The target was invasion protein IalB from Phyllobacteriaceae, possibly represented by a single domain. Its site consisted of strands and adjoining loops, where hydrophobic side chains lay among acidic ones.

Target sequence: MEDARIRSGTLSRRASAMRLFTSMGMLFLASGVSPWLSPARAQENLIWHGRAEGGRASLSYGIPNSDYAPLSFSCTNDGKGVTFTYAHEPNQPCEGIKVEVLLQAAEIAVPITTFGFRLELDEEFLLQGRTHLDDRLVDLLTSGETLTVFVEDGSEEYPLDGARAAAMHLIERCKR

Starting nanobody: EVQLVESGGGLVQAGGSLRLSCVASGISLSNKVMAWYRQPPGNERDWVATITEDFTLVADSVKGRFTVSRDNAKNTLYLQMNSLEPEDTATYYCWDNSNKIWGQGTLVTVSS

Backbone model:
């Protein structure tokens, strides 16, 4: 059976680098390019990695030690929830556009209401929303399955390899 | 063996309605996360709707017009399509993401 390609839920041609804050104050331009791997792996050289600094914790799918992460979760300041950030340009982008995003892994699904804005310097469009780091979201992120992100009329898959280990700080800090 | 079989497609005039069915065998649809996709002629498959144990979500292009549901006793997933537009013309598939299984598809043609 020869199936047609599924429409991607990410940006069509620009897998825009999401600029997460950098705790080291380093300036680096590790935007989506890695010369160390085969062409396919170099284009897909993204991993889950966690950070903990200054009482904050985050979990990102991106290039380690860089601000390039298409997907991330960060503890809210009160430690009672997470902010989800996703690099995606909607079909009709505008500031504050409300976009429903659905995360699925295995039989676990978590809806997140997001609001969009454009980063002027990078022209990257981000969807950002708050949610709770409850048992369902923890189980999703630690499932070891494939993460599917549904947005608008598309979906995109991401591996969850390494996410369990990378999520330790986020879970310890934000699930209180 | 696990199978998903869609039915209910056909030709309908713009503004009309159809209900698609997806009958599962070899697995139980109870508590499963199931989805509908569609493939317009000559295009990629688009996500249409997802149903979980607790809620449903539909793609923006069909919000307010399409509803996904299921009947666990009949092991059947449904897609109710209202206010159909020519742009809804596509082959519609049900999808089990966790097992990576597609149905065979059912063609919906919406005439203007």
């Amino acid at each position: 059976m020869e199936d047609a390609r599924i429409r991607s839920g990410t940006l069509s041609r620009r897998a825009s680098a999401m600029r997460l804050f950098t705790s080291m104050g380093m300036l680096f331009l590790a935007s989506g390019v890695s010369p160390w791997l085969s062409p396919a792996r170099a284009q897909e050289n993204l991993i889950w990695h966690g950070r903990a600094e200054g009482g904050r914790a985050s979990l990102s799918y991106g290039i380690p030690n860089s601000d390039y992460a298409p997907l991330s979760f960060s503890c809210t300041n009160d430690g009672k929830g997470v902010t989800f950030t996703y690099a995606h340009e909607p079909n009709q982008p505008c500031e504050g556009i409300k976009v429903e995003v659905l995360l699925q892994a295995a039989e676990i699904a978590v809806p997140i209401t997001t609001f969009g804005f454009r980063l002027e310097l990078d022209e990257e469009f981000l969807l950002q929303g708050r949610t709770h780091l409850d048992d369902r979201l923890v189980d999703l992120l630690t499932s070891g399955e494939t993460l599917t992100v549904f947005v608008e009329d598309g979906s995109e898959e991401y591996p969850l390899d390494g996410a369990r280990a990378a999520a330790m700080h986020l879970i310890e800090r934000c699930k209180r | 063996e696990v199978q998903l079989v869609e039915s209910g497609g056909g030709l309908v005039q713009a503004g009309g309605s159809l209900r698609l069915s997806c009958v599962a065998s070899g697995i139980s649809l109870s508590n499963k996360v199931m989805a509908w996709y569609r493939q317009p002629p000559g295009n990629e498959r688009d996500w249409v709707a997802t149903i979980t144990e607790d809620f449903t979500l539909v793609a923006d292009s069909v919000k307010g017009r399409f509803t996904v549901s299921r009947d666990n006793a009949k092991n059947t997933l449904y897609l109710q399509m209202n206010s159909l537009e020519p742009e809804d013309t596509a082959t519609y598939y049900c999808w089990d993401n966790s097992n990576k299984i597609w149905g065979q598809g059912t063609l919906v043609t919406v005439s203007s």

Numbering runs sequentially along each chain rather than following an antibody scheme. All structures and outcomes reflect a prediction model's view of the interface, not laboratory measurements. Each design mutated the incumbent, the best nanobody up to that point, and was compared with it.

## Design 1: K32R+A59L

K32R+A59L was far less likely to bind, by the model. In CDR1, K32 had formed a salt bridge with target E107, while A59 in CDR2 had rested against target D153. No reliable pose emerged. Leucine may have crowded the acidic loop, but the paired mutations could not be separated.

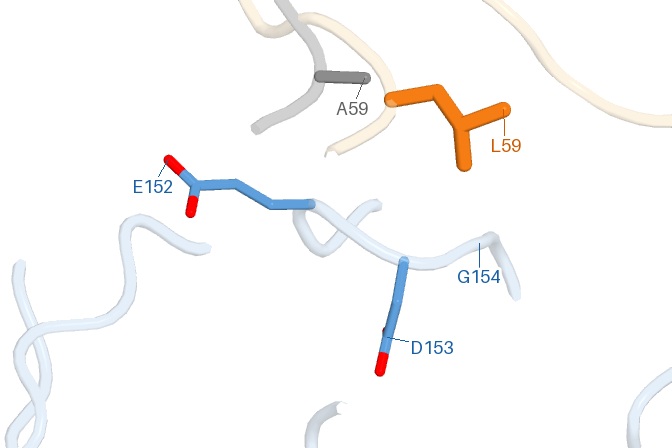
A59L beside target E152, D153 and G154, with the old side chain gray, the new one orange and target residues blue. Each close-up shows one of several predicted models, with close polar atoms joined by dashes; the description keeps to bonds found in a majority of the models.

## Design 2: L57N

L57N in CDR2 underperformed heavily in silico. Leucine had lain against target L102, and with asparagine the model could not place the binder confidently. A polar amide was probably a poor substitute in this hydrophobic contact.

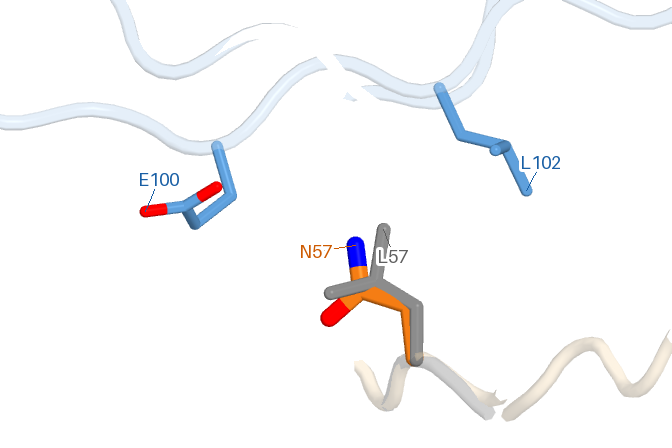
L57N, laid onto the earlier pose, near target E100 and L102.

## Design 3: N99R

N99R in CDR3 outperformed the starting nanobody in silico and became the incumbent. Asparagine had made no stable contact, whereas arginine formed a salt bridge with target E107, which binder K32 gave up. The long, positively charged side chain may have reached this carboxylate more favorably.

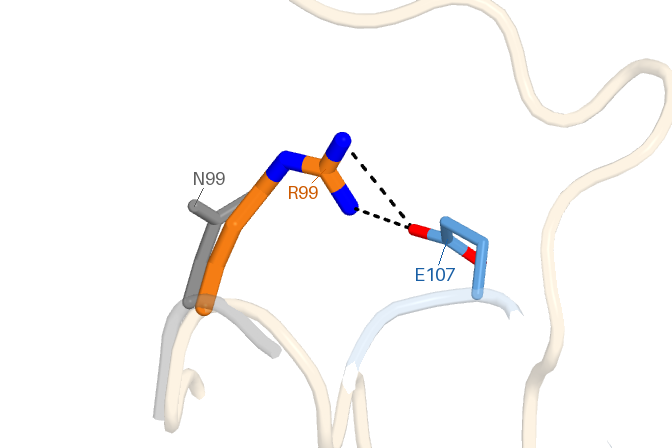
N99R with target E107.

## Design 4: V33S+R99T

By the model, V33S+R99T made binding much less likely. V33 in CDR1 had contacted target Q104 and E107, and R99 had supplied the new salt bridge. The pose became uncertain, plausibly through lost nonpolar packing, lost charge or both.

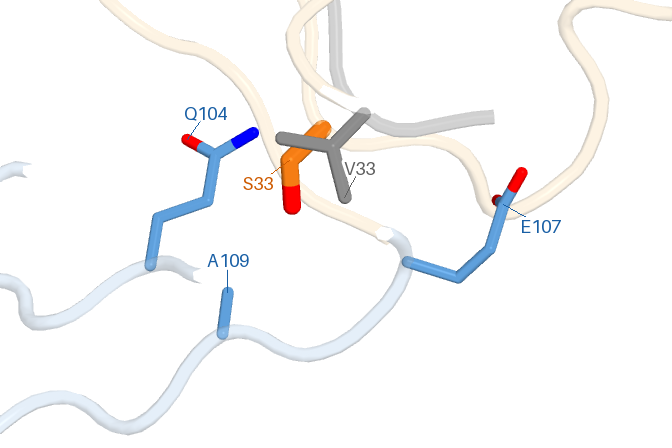
V33S near target Q104, E107 and A109.

## Design 5: K100R

K100R in CDR3 underperformed by a wide margin in silico. Arginine kept the salt bridge to target E157, but the binder shifted, and its framework residues E44, R45 and D46 lost contact with target R7. Preserving charge was insufficient, perhaps because the broader guanidinium group required a different geometry.

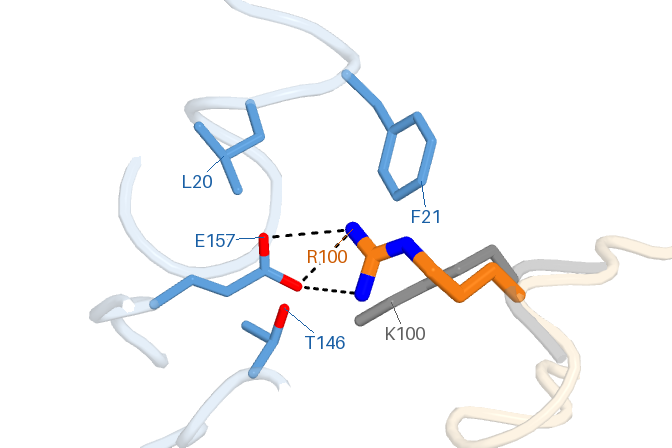
K100R, with the old binder laid onto the new pose, near target L20, F21, T146 and E157.

## Design 6: T50Q

With T50Q in CDR2, the nanobody was far less likely to bind, by the model. Threonine had sat against target L102, and glutamine yielded no dependable pose. The longer polar side chain may not have fitted this hydrophobic surface.

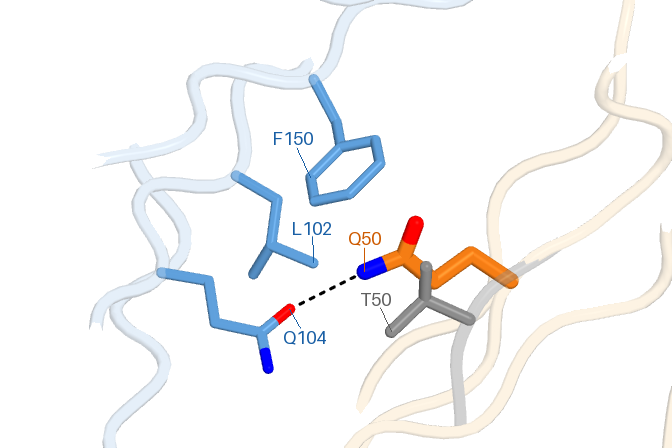
T50Q near target L102, Q104 and F150.

## Design 7: F55L+A59F

F55L+A59F, both in CDR2, underperformed severely in silico. F55 had covered target L102, A109 and P111, and A59 had met target D153. The model found no convincing arrangement, which could have reflected removing one aromatic ring or adding the other beside the acidic loop.

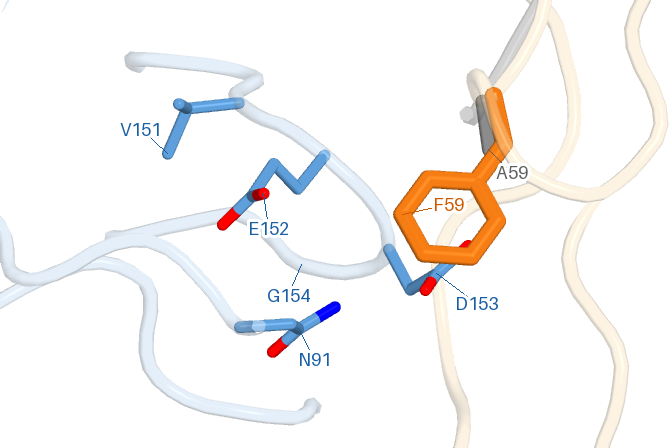
A59F, laid onto the earlier pose, near target N91 and V151 through G154.

## Design 8: F55Y

F55Y was more likely to bind, by the model, and became the incumbent. Tyrosine retained target L102 and P111 but not A109. Binder W47, T50 and T52 gained contacts with target D153, F150 and L102, respectively, while framework contacts near the target's N-terminus disappeared. The hydroxyl had no evident hydrogen-bond partner, so the benefit may have come from this repacking.

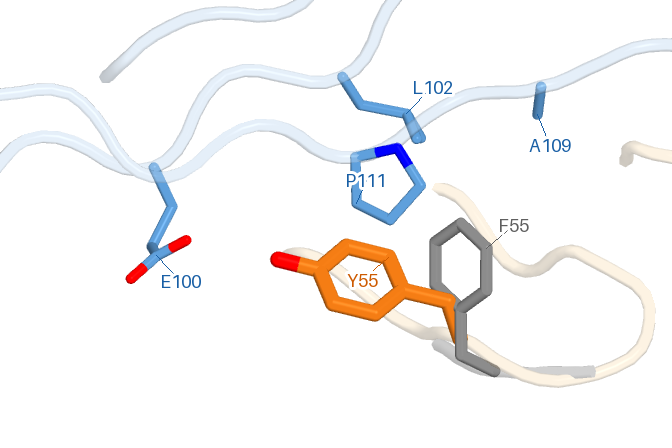
F55Y near target E100, L102, A109 and P111.

## Design 9: V33N+Y55V

In silico, V33N+Y55V greatly underperformed the incumbent. V33 had lain against target Q104 and E107, and Y55 against target L102 and P111. No trustworthy pose remained, and either the added polarity or the missing ring might have been responsible.

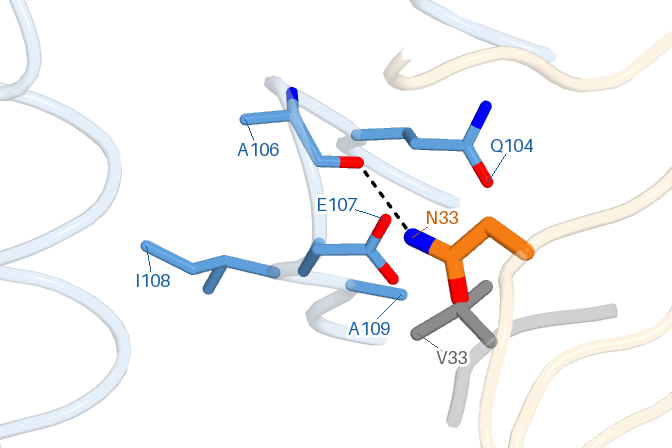
V33N near target Q104 and A106 through A109.

## Design 10: S98D

S98D in CDR3 left the nanobody much less likely to bind, by the model. Serine had hydrogen-bonded to target E107, whereas aspartate placed a negative charge beside it. Repulsion was the likely cost, even though binder K32 recovered its salt bridge to E107. Binder N97 also lost its hydrogen bond to target Q104.

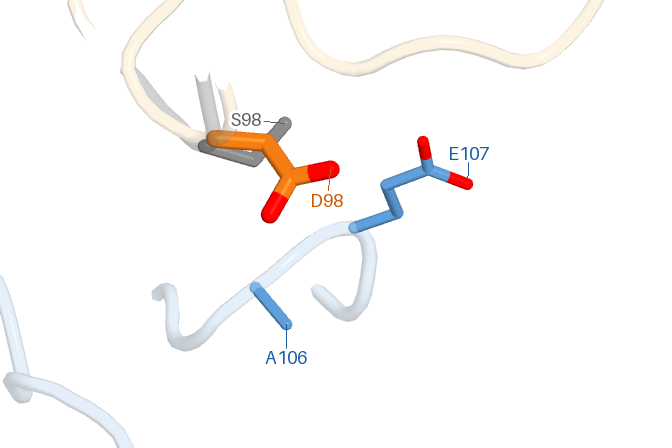
S98D, with the old binder laid onto the new pose, beside target A106 and E107.

## Design 11: D54Y+V58I

The CDR2 pair D54Y+V58I underperformed sharply in silico. Tyrosine, like aspartate, only grazed target R136, and isoleucine lost valine's marginal contact with target E152. These small changes explained little, although binder T50 and T52 also lost their packing on target F150 and L102, suggesting an indirect effect.

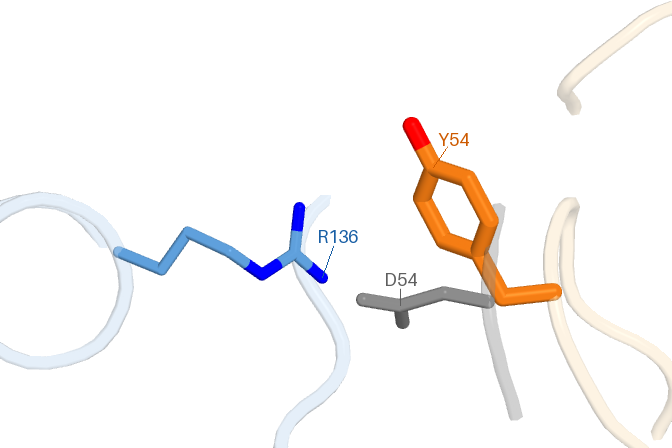
D54Y near target R136.

## Design 12: N97M

The model rated N97M in CDR3 far less likely to bind. Asparagine had hydrogen-bonded to target Q104 and T148, whereas methionine lay against both and reached F150. Broader contact brought no benefit, perhaps because the longer side chain strained the fit against the strands.

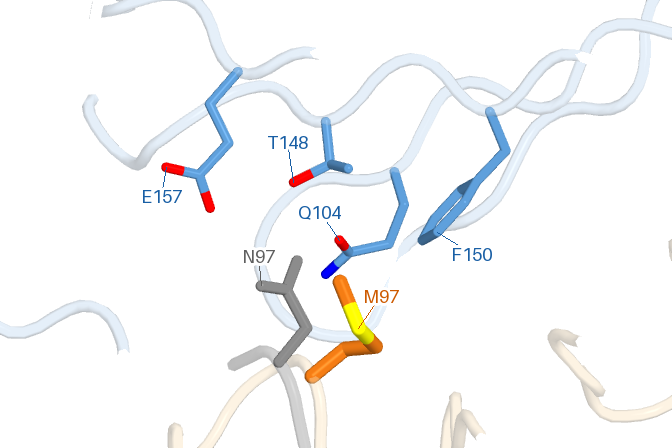
N97M near target Q104, T148, F150 and E157.

## Design 13: T50Y

T50Y substantially underperformed in silico. Threonine had by then contacted both target L102 and F150, and tyrosine left the pose unresolved. Together with T50Q, this suggested little room for a larger side chain, whether polar or aromatic.

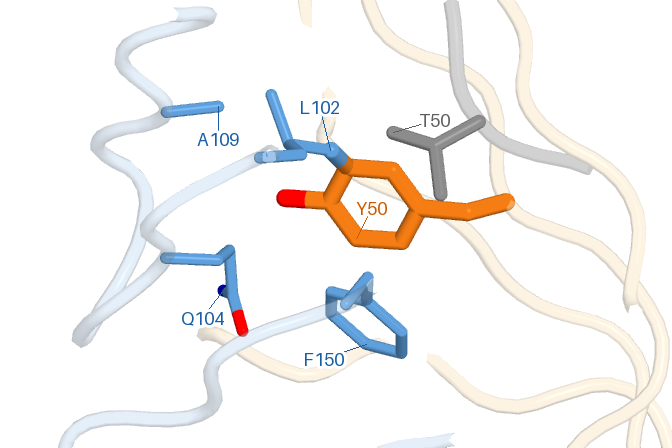
T50Y near target L102, Q104, A109 and F150.

## Design 14: N97A+S98A

N97A+S98A outperformed the incumbent in silico and replaced it. A97 rested on target Q104, and A98 on target A106 and E107, without the former side-chain hydrogen bonds. Binder V33 lost its backbone hydrogen bond to target E107, but binder D96 no longer lay near that like charge, and binder D60 gained a backbone hydrogen bond to target D153. Small side chains may have eased the fit, though neither alanine was tested alone.

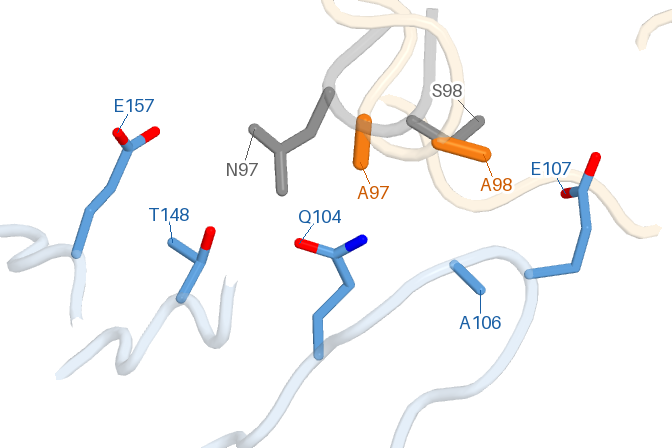
N97A+S98A near target Q104, A106, E107, T148 and E157.

## Design 15: V33I

V33I was about as likely to bind as the incumbent, by the model, and was not retained. Isoleucine extended valine's contact with target Q104 to E107, I108 and A109, while binder T52 lost target L102. These changes may have offset each other.

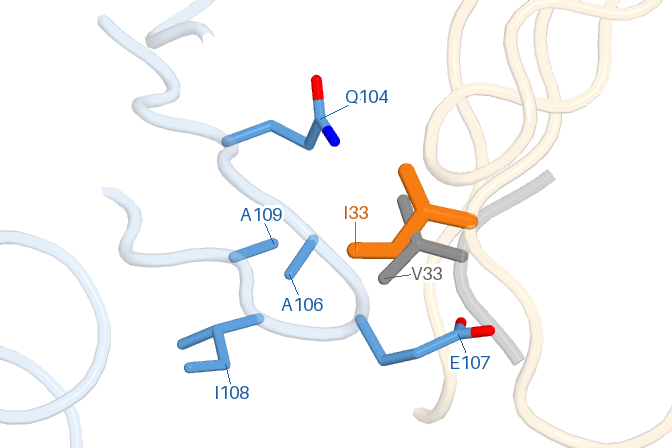
V33I near target Q104 and A106 through A109.

## Design 16: A59N+A97M

A59N+A97M underperformed badly in silico. N59 still touched target D153, but binder W47 and D60 lost interactions with it. M97 again spread from target Q104 to T148 and F150. Since methionine had also replaced asparagine unfavorably here, lost hydrogen bonds alone seemed an inadequate explanation, although A59N may have contributed.

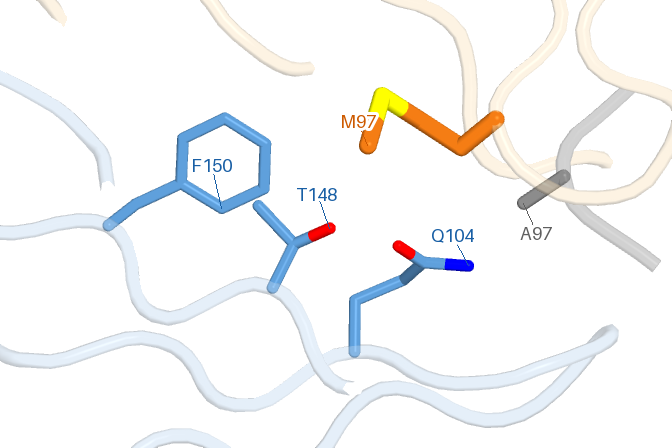
A97M near target Q104, T148 and F150.

## Design 17: K100T

K100T was less likely to bind, by the model. The short, neutral threonine lost the salt bridge to target E157, and the pose shifted. Taken with K100R, this suggested that both lysine's charge and its shape mattered.

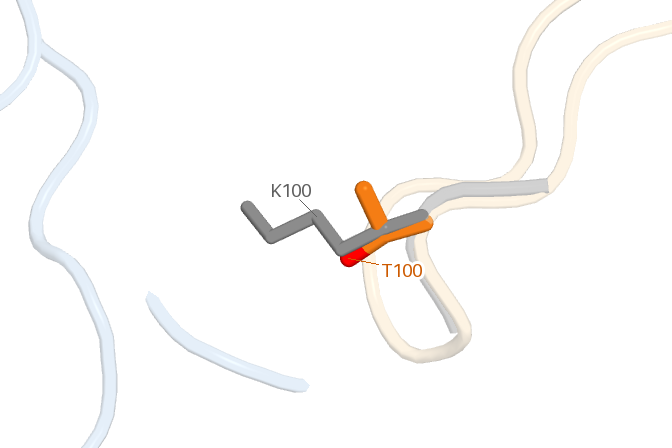
K100T, with the old binder laid onto the new pose and no target residue close enough to be drawn.

## Design 18: Y55R+W95T

Y55R+W95T underperformed the incumbent by far in silico. Arginine kept target P111 but lost L102, and binder T50 lost target F150. In CDR3, threonine gave up tryptophan's light contacts with target Q104, T148, F150 and E157. Removing either aromatic ring could have loosened the packing.

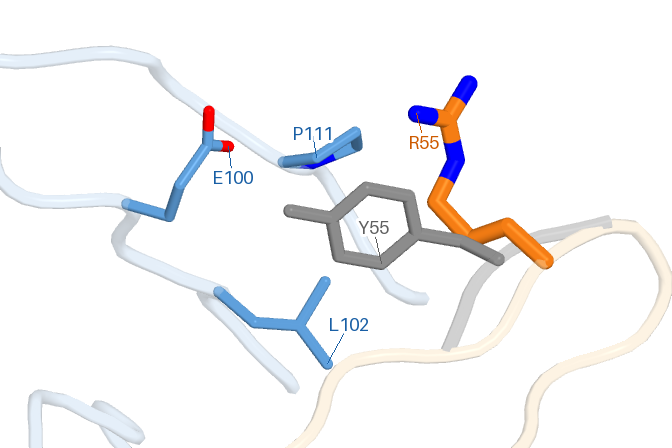
Y55R near target E100, L102 and P111.

## What the predictions favored

The best nanobody was design 14, carrying F55Y+N97A+S98A+N99R. It had a confidently predicted interface and was far more likely to bind than the starting sequence, by the model.

Final sequence: EVQLVESGGGLVQAGGSLRLSCVASGISLSNKVMAWYRQPPGNERDWVATITEDYTLVADSVKGRFTVSRDNAKNTLYLQMNSLEPEDTATYYCWDAARKIWGQGTLVTVSS

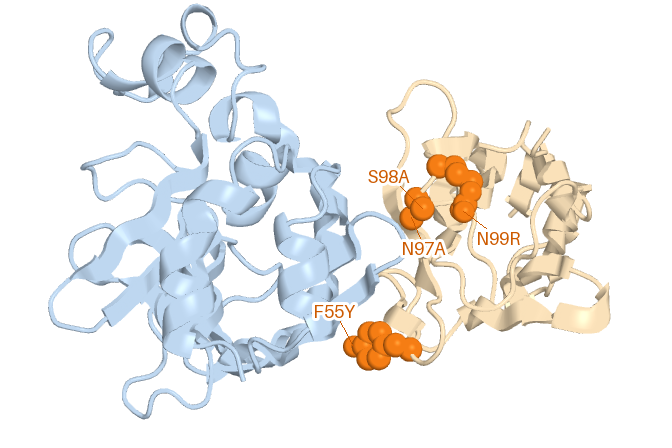
The final complex, with the target pale blue, the binder pale orange and side chains that differ from the start as orange spheres.

The predictions favored compact packing over target L102, P111 and F150, with an aromatic residue at binder position 55, preferably tyrosine, a small threonine at 50 and leucine at 57. Against target Q104, A106 and E107, they favored valine or isoleucine at binder position 33 and the alanine pair at 97 and 98. Positive charge suited the target's glutamates, with binder R99 facing E107 and binder K100 facing E157. Framework residues Y37, W47, D60 and S61 held the target segment from F150 to S155, but were never varied.

The predictions disfavored larger side chains at binder position 50, asparagine at 57, methionine at 97, negative charge at 98 and either replacement tried for K100. Enlarging A59 also appeared risky, although it was tested only alongside other mutations. Overall, the model preferred close fit and well-placed charge to additional contact alone.